# Minibinder variants against trigger factor

The target was trigger factor from Neisseriaceae.

Target sequence: MNKPWAFNDLHGFKDFVVFVQLCAPNNFPVYEDEPPEYRWTFEKAFHDLRLGLDMAVEEKGAKPVFEQCKQLVDKAYQHYEAGEEDEGWYTLEEVHKLLKKVRTQ

Starting binder: PGPVQRIRELFAELPPRVQRQVIRYLSESDADVTSHEAIVRLFARILRELLENGEGVDLSDGDLDAIERVRRRILA

Folding the sequences together gives this model.
């Protein structure tokens, strides 16, 4: 069984951002028969958001949009830590909108 | 709990295949989600479209029943 919501390219990463948006900070799904090490947590999700942006830079090269997304991911993390869940949602929406402007080929 | 948190809780109750389709629809959507009411309407619209277009996404009868149950809770 593959780890749910794992990504290996920018196309899959865009979907992962929406997954985090729907589940952060503490509403990540638990799937039947899933190994415990595959379970998503708030910290693991944000770790992987940052890894995904590093992957996007490797795939597409350094661009201002990816730096903007890194700053927004950090901002969303701070919102969620402060209990500001609506602001976290809207900040991750900004990340997703910016990433949609980047071609995936 | 606000509408965003309610949507998150309802999403978690959906079967995995439905959750994946909701993500796909949201990821492709250009809909405005800047208000709590807009978020609720978008979620309800996605679930309705999955009921109408489910033949293309390999959803079981159980998946469709779960979608209908969650849709009713959103509209209540």
């Amino acid at each position: 069984m593959n780890k749910p919501w794992a990504f290996n390219d920018l196309h899959g990463f865009k979907d992962f951002v929406v997954f985090v948006q729907l589940c952060a900070p503490n509403n990540f799904p638990v799937y039947e028969d899933e190994p415990p090490e595959y379970r998503w947590t708030f910290e693991k999700a944000f770790h992987d958001l940052r890894l995904g942006l590093d992957m996007a830079v490797e795939e597409k090269g350094a661009k201002p949009v990816f730096e903007q997304c890194k700053q927004l991911v950090d901002k969303a993390y701070q919102h969620y830590e402060a209990g500001e869940e609506d602001e976290g949602w809207y900040t991750l929406e900004e990340v997703h909108k910016l990433l949609k402007k980047v071609r995936t080929q | 709990p606000g509408p965003v948190q309610r949507i998150r809780e309802l999403f978690a109750e959906l079967p995995p295949r439905v959750q994946r389709q909701v993500i796909r629809y949201l990821s492709e959507s250009d809909a405005d989600v800047t208000s709590h009411e807009a978020i609720v309407r978008l979620f309800a619209r996605i679930l309705r479209e999955l009921l109408e277009n489910g033949e293309g996404v390999d959803l079981s009868d159980g998946d469709l029943d779960a979608i209908e149950r969650v849709r009713r809770r959103i509209l209540a």

All structures were modelled rather than measured, so every effect on binding described here is a prediction.

1. The starting binder served as the first template, the best design so far. The edit R8L replaced a helix 1 arginine that hydrogen-bonded to the backbone of target Q21 and A24, contacted N27 and formed a salt bridge with E85. The mutant ranked lower and was set aside. It had no reliable pose, but leucine presumably could not replace the charge and side-chain hydrogen bonds.

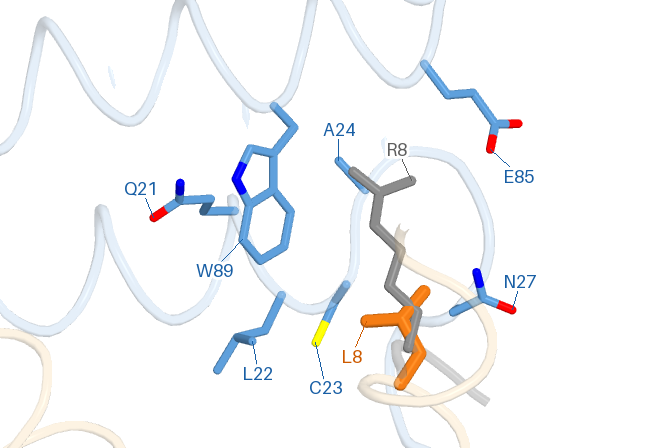
R8L, with the old side chain in gray, the new one in orange, and target residues including Q21, A24, N27 and E85 in blue. These views use one predicted model apiece and draw its polar contacts as dashes; the text follows the consensus of the predictions, so the two can differ.

2. In helix 2, R20I changed an arginine that lay against target W5. The ranking barely moved, and the template stayed. Isoleucine also rested on W5, suggesting that this contact needed a hydrocarbon surface more than a charge.

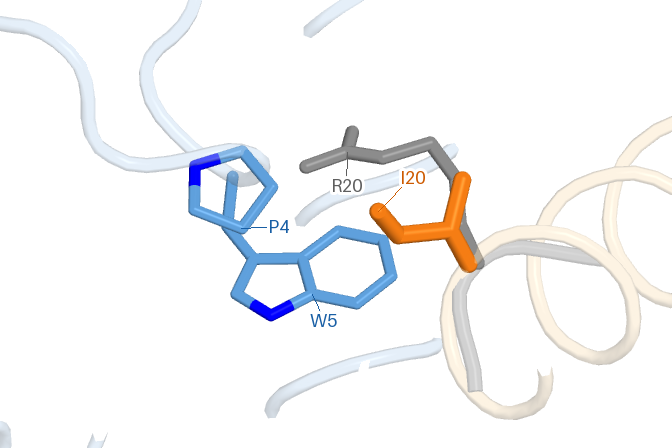
R20I beside target P4 and W5.

3. R20V was paired with I23F. Binder R20 had touched target W5, while I23, also in helix 2, sat among target W5, D15, V18, F19 and L22. This mutant ranked far lower and was dropped. It could not be placed with confidence. A phenyl ring may have crowded the site around position 23, although neither edit was tested alone.

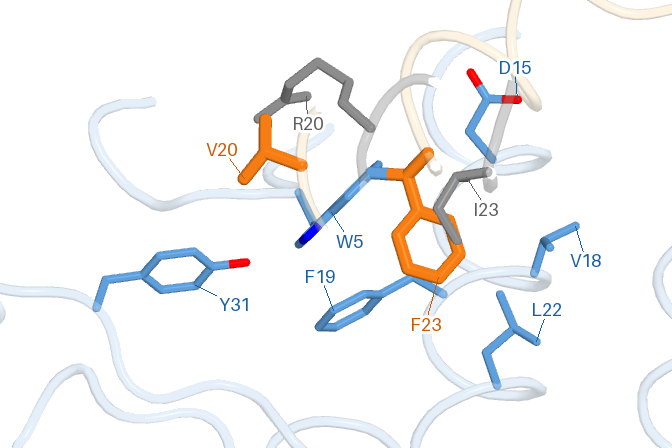
I23F and R20V with target W5, D15, V18, F19 and L22.

4. F11Y added a hydroxyl to a helix 1 ring that contacted target L22 and C23. The mutant ranked about level with the template and was not kept. Tyrosine retained only the L22 contact, and binder R24 lost its salt bridge to target D15, with no apparent net cost.

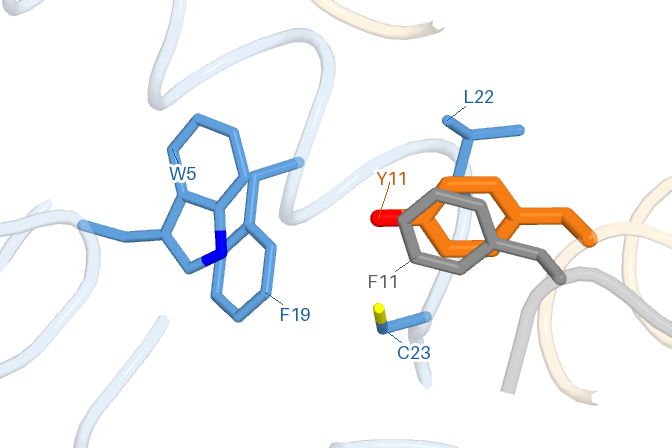
F11Y near target W5, F19, L22 and C23.

5. V4L and T34S came together. Binder V4, in helix 1, leaned on target W89, and the loop residue T34 only grazed target Y90. The pair ranked higher and became the template. L4 reached target D86, W89 and Y90, whereas S34 made no lasting contact. The longer leucine plausibly covered more of this aromatic patch, but this mutant could not separate the two edits.

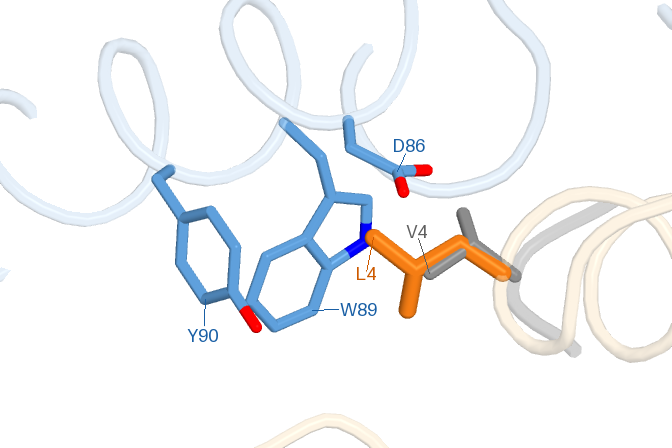
V4L with target D86, W89 and Y90.

6. Q19R replaced a helix 2 glutamine that hydrogen-bonded to target Y31. A lower ranking left the template in place. Arginine kept that bond and also touched target P29, while binder I23 lost contact with target L22. These shifts did not clearly explain the result.

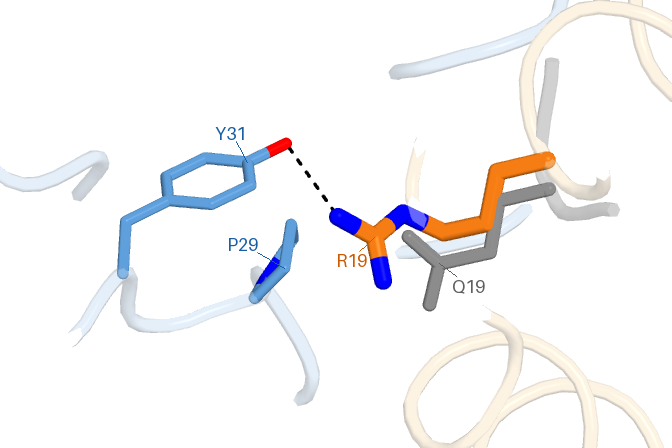
Q19R beside target P29 and Y31.

7. R8K exchanged one positive side chain for another. In the template, R8 lay against target L22 and N27, bonded to the A24 backbone and paired with E85. Lysine ranked higher and was carried forward. It preserved those interactions and added packing against target A24 and W89. Its slimmer tip probably fitted more closely while still supplying a charge and a hydrogen-bond donor.

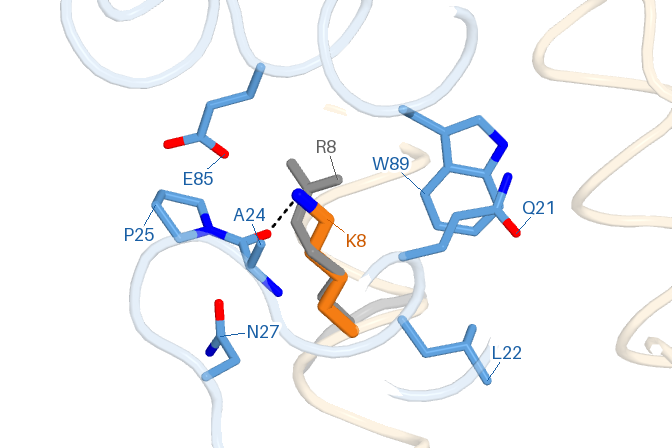
R8K among target L22, A24, N27, E85 and W89.

8. I23V trimmed a carbon from the side chain surrounded by target W5, D15, V18, F19 and L22. The mutant ranked higher and took over as the template. Valine kept all those neighbours except L22, and binder H36 gained packing against target Y90. A smaller branched residue may have let helix 2 settle more comfortably into a tight site.

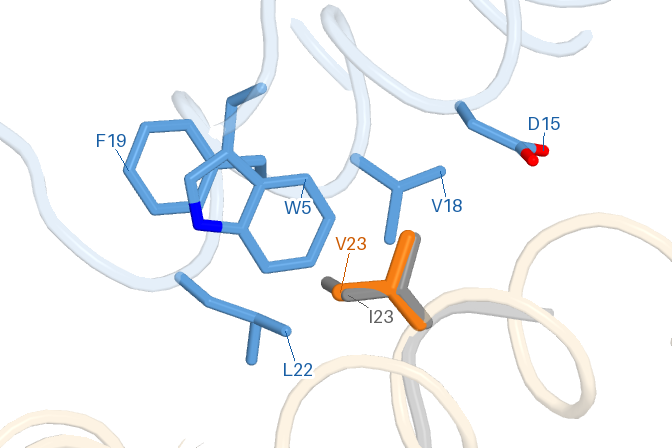
I23V with target W5, D15, V18, F19 and L22.

9. L4V restored the starting valine, alongside F11I. Binder L4 had contacted target D86, W89 and Y90, and F11 had contacted target F19, L22 and C23. Together the edits ranked lower, so neither was retained. V4 kept the same partners and added a backbone hydrogen bond to D86, but I11 touched only L22. Binder K8 lost packing on target A24 and N27, and binder Q5 shifted from target N27 toward E85 and D86. Losing the ring's reach was a plausible cause, though it was not isolated.

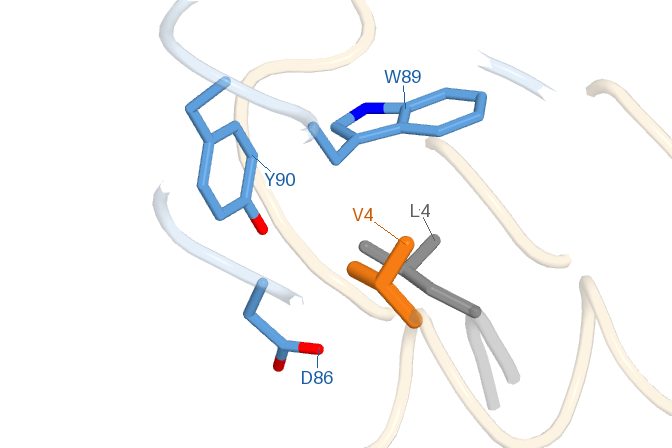
L4V beside target D86, W89 and Y90.

10. E55F altered a helix 3 glutamate with no persistent target contact. The rank was essentially unchanged, and so the template stood. Phenylalanine found no steady partner either, as expected for a position outside the interface.

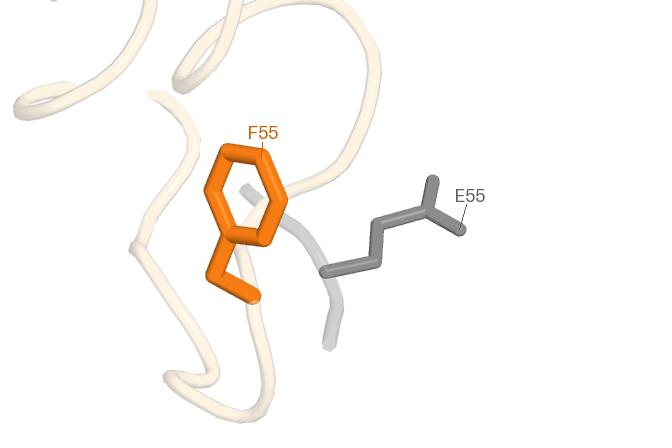
E55F, with the old binder laid onto the new pose and no target residue near enough to draw.

11. K8L was combined with V33A. Binder K8 had packed against target L22, A24, N27 and W89 and bonded to the A24 backbone, while the loop residue V33 brushed target Y90 and E93. The mutant ranked far lower and was discarded. L8 lost both interactions with A24, A33 made only glancing contacts, and binder Q5 lost its hydrogen bond to target N27. The drop echoed R8L and suggested a need for a donor at position 8, although V33A may have contributed.

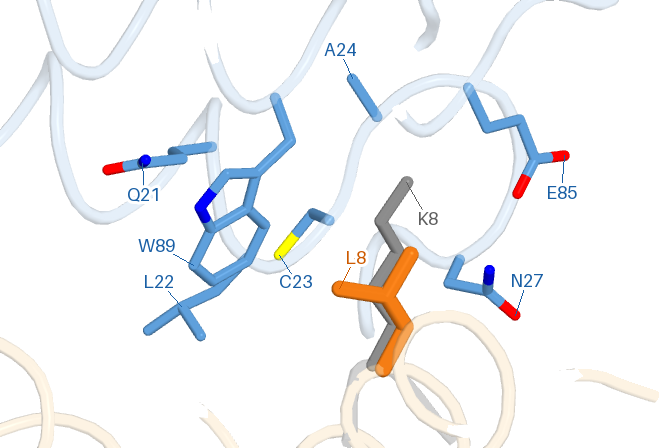
K8L among target L22, A24, N27, E85 and W89.

12. F11Y was tried on the current template, where F11 touched target F19, L22 and C23. It ranked lower, and phenylalanine stayed. Tyrosine held L22 and C23 but lost F19, and binder K8 no longer packed against target A24. The hydroxyl, tolerated in mutant 4, was perhaps harder to accommodate once the ring sat against F19.

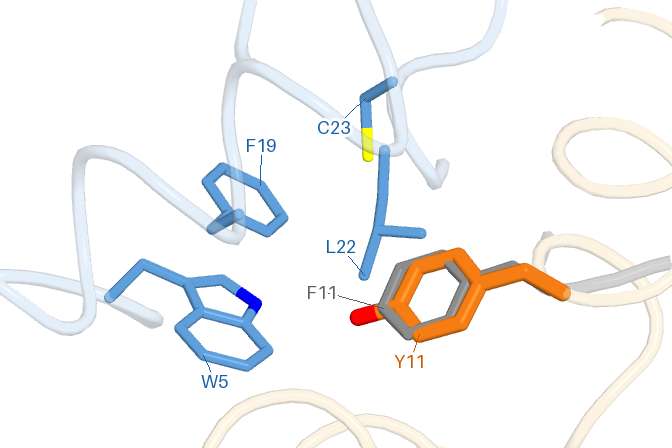
F11Y with target W5, F19, L22 and C23.

13. K8F put an aromatic ring in place of the lysine that bonded to the target A24 backbone and lay against L22, A24, N27 and W89. The result ranked far lower than the template, which was kept. Phenylalanine touched L22, N27 and W89 but lost A24, and binder H36 and I39 both lost packing on target Y90. Nonpolar bulk apparently could not substitute for a charged group able to bond to a backbone carbonyl.

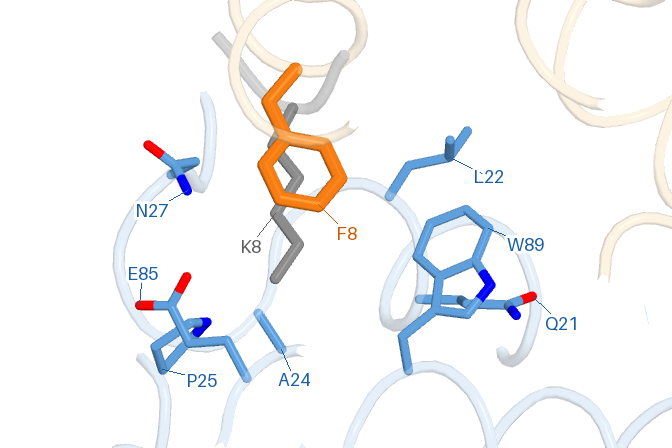
K8F near target L22, A24, N27, E85 and W89.

14. Q5Y and L26V were made together. Binder Q5, in helix 1, had hydrogen-bonded to target N27, and L26, in helix 2, had rested on target V18 and L22. This combination ranked lower and went no further. Y5 only skimmed target N27 and E85, V26 reached only V18, and binder H36 and I39 lost packing on target Y90. Either the missing hydrogen bond or the shorter hydrophobic side chain could have been responsible.

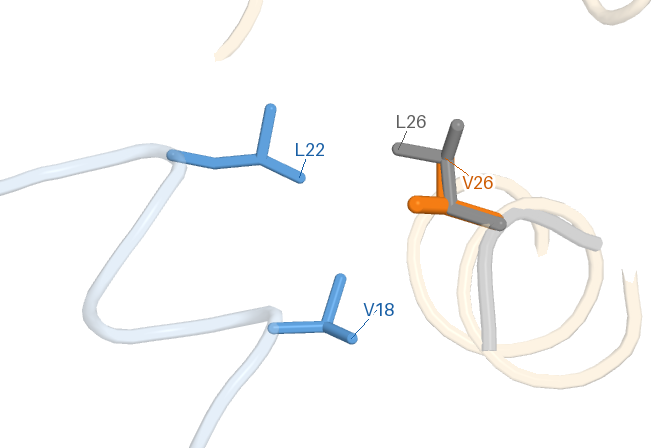
L26V beside target V18 and L22.

15. L26I moved the branch point of the side chain lying on target V18 and L22. It ranked neither clearly higher nor lower, so leucine remained. Isoleucine kept both contacts, although binder S27 lost its hydrogen bond to target H96. Side chains of equal size seemed to cover this patch similarly.

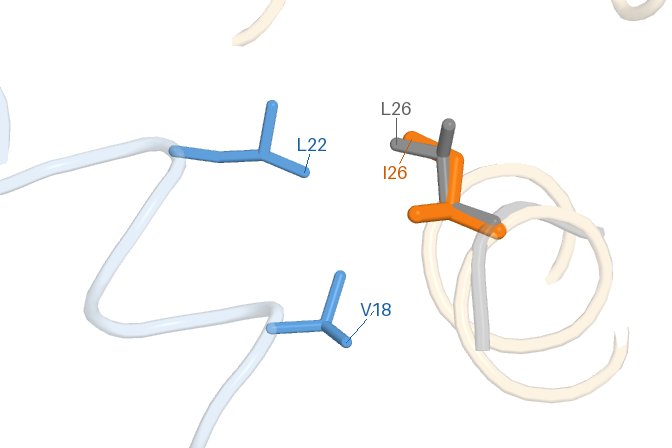
L26I beside target V18 and L22.

16. L26W replaced the same leucine, still against target V18 and L22, with tryptophan. The mutant ranked higher and became the template. W26 kept both contacts and extended to target W89, while binder H36 gained a backbone hydrogen bond with target Y90. The broad indole probably bridged hydrophobic surfaces that leucine was too small to span.

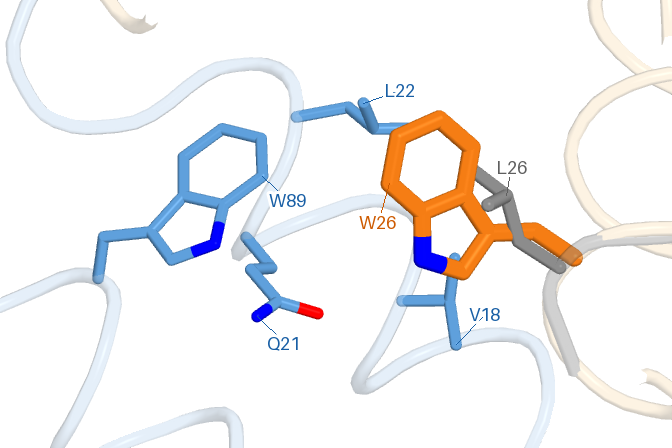
L26W with target V18, Q21, L22 and W89.

Mutant 16 was the best design overall, carrying V4L, R8K, I23V, L26W and T34S. It ranked far higher than the starting binder, and its interface was predicted with confidence.

Final binder: PGPLQRIKELFAELPPRVQRQVVRYWSESDADVSSHEAIVRLFARILRELLENGEGVDLSDGDLDAIERVRRRILA

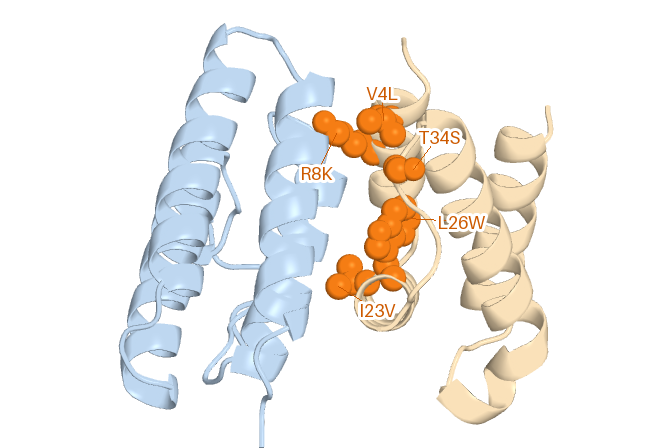
The final complex, with the target in pale blue, the binder in pale orange and the side chains that differ from the start as orange spheres.

The predictions favored a binder that covered the target's hydrophobic surface with side chains sized to each site. Binder position 23 did best with a small valine against target W5, V18 and F19, whereas position 26 did best with a large tryptophan spanning target V18, L22 and W89. Phenylalanine suited position 11, against target L22 and C23. Leucine appeared to suit position 4, against target W89 and Y90, though that position was never edited alone.

Among polar contacts, the predictions favored a positive hydrogen-bond donor at binder position 8, ideally lysine, facing the target A24 backbone, and glutamine over arginine at position 19, facing target Y31. The final model also paired binder Q5 with target N27, binder R24 and S27 with target D15, binder D30 with target K100, and binder H36 with target D86 and Y90, although none of these was tested separately.

The clearest thing to avoid was a nonpolar residue at binder position 8. Tyrosine at 11 was neutral at best, and isoleucine at 11, phenylalanine at 23 and valine at 26 each appeared only in lower-ranked double mutants. Hydrophobic replacements at binder positions 20 and 55 offered no predicted gain.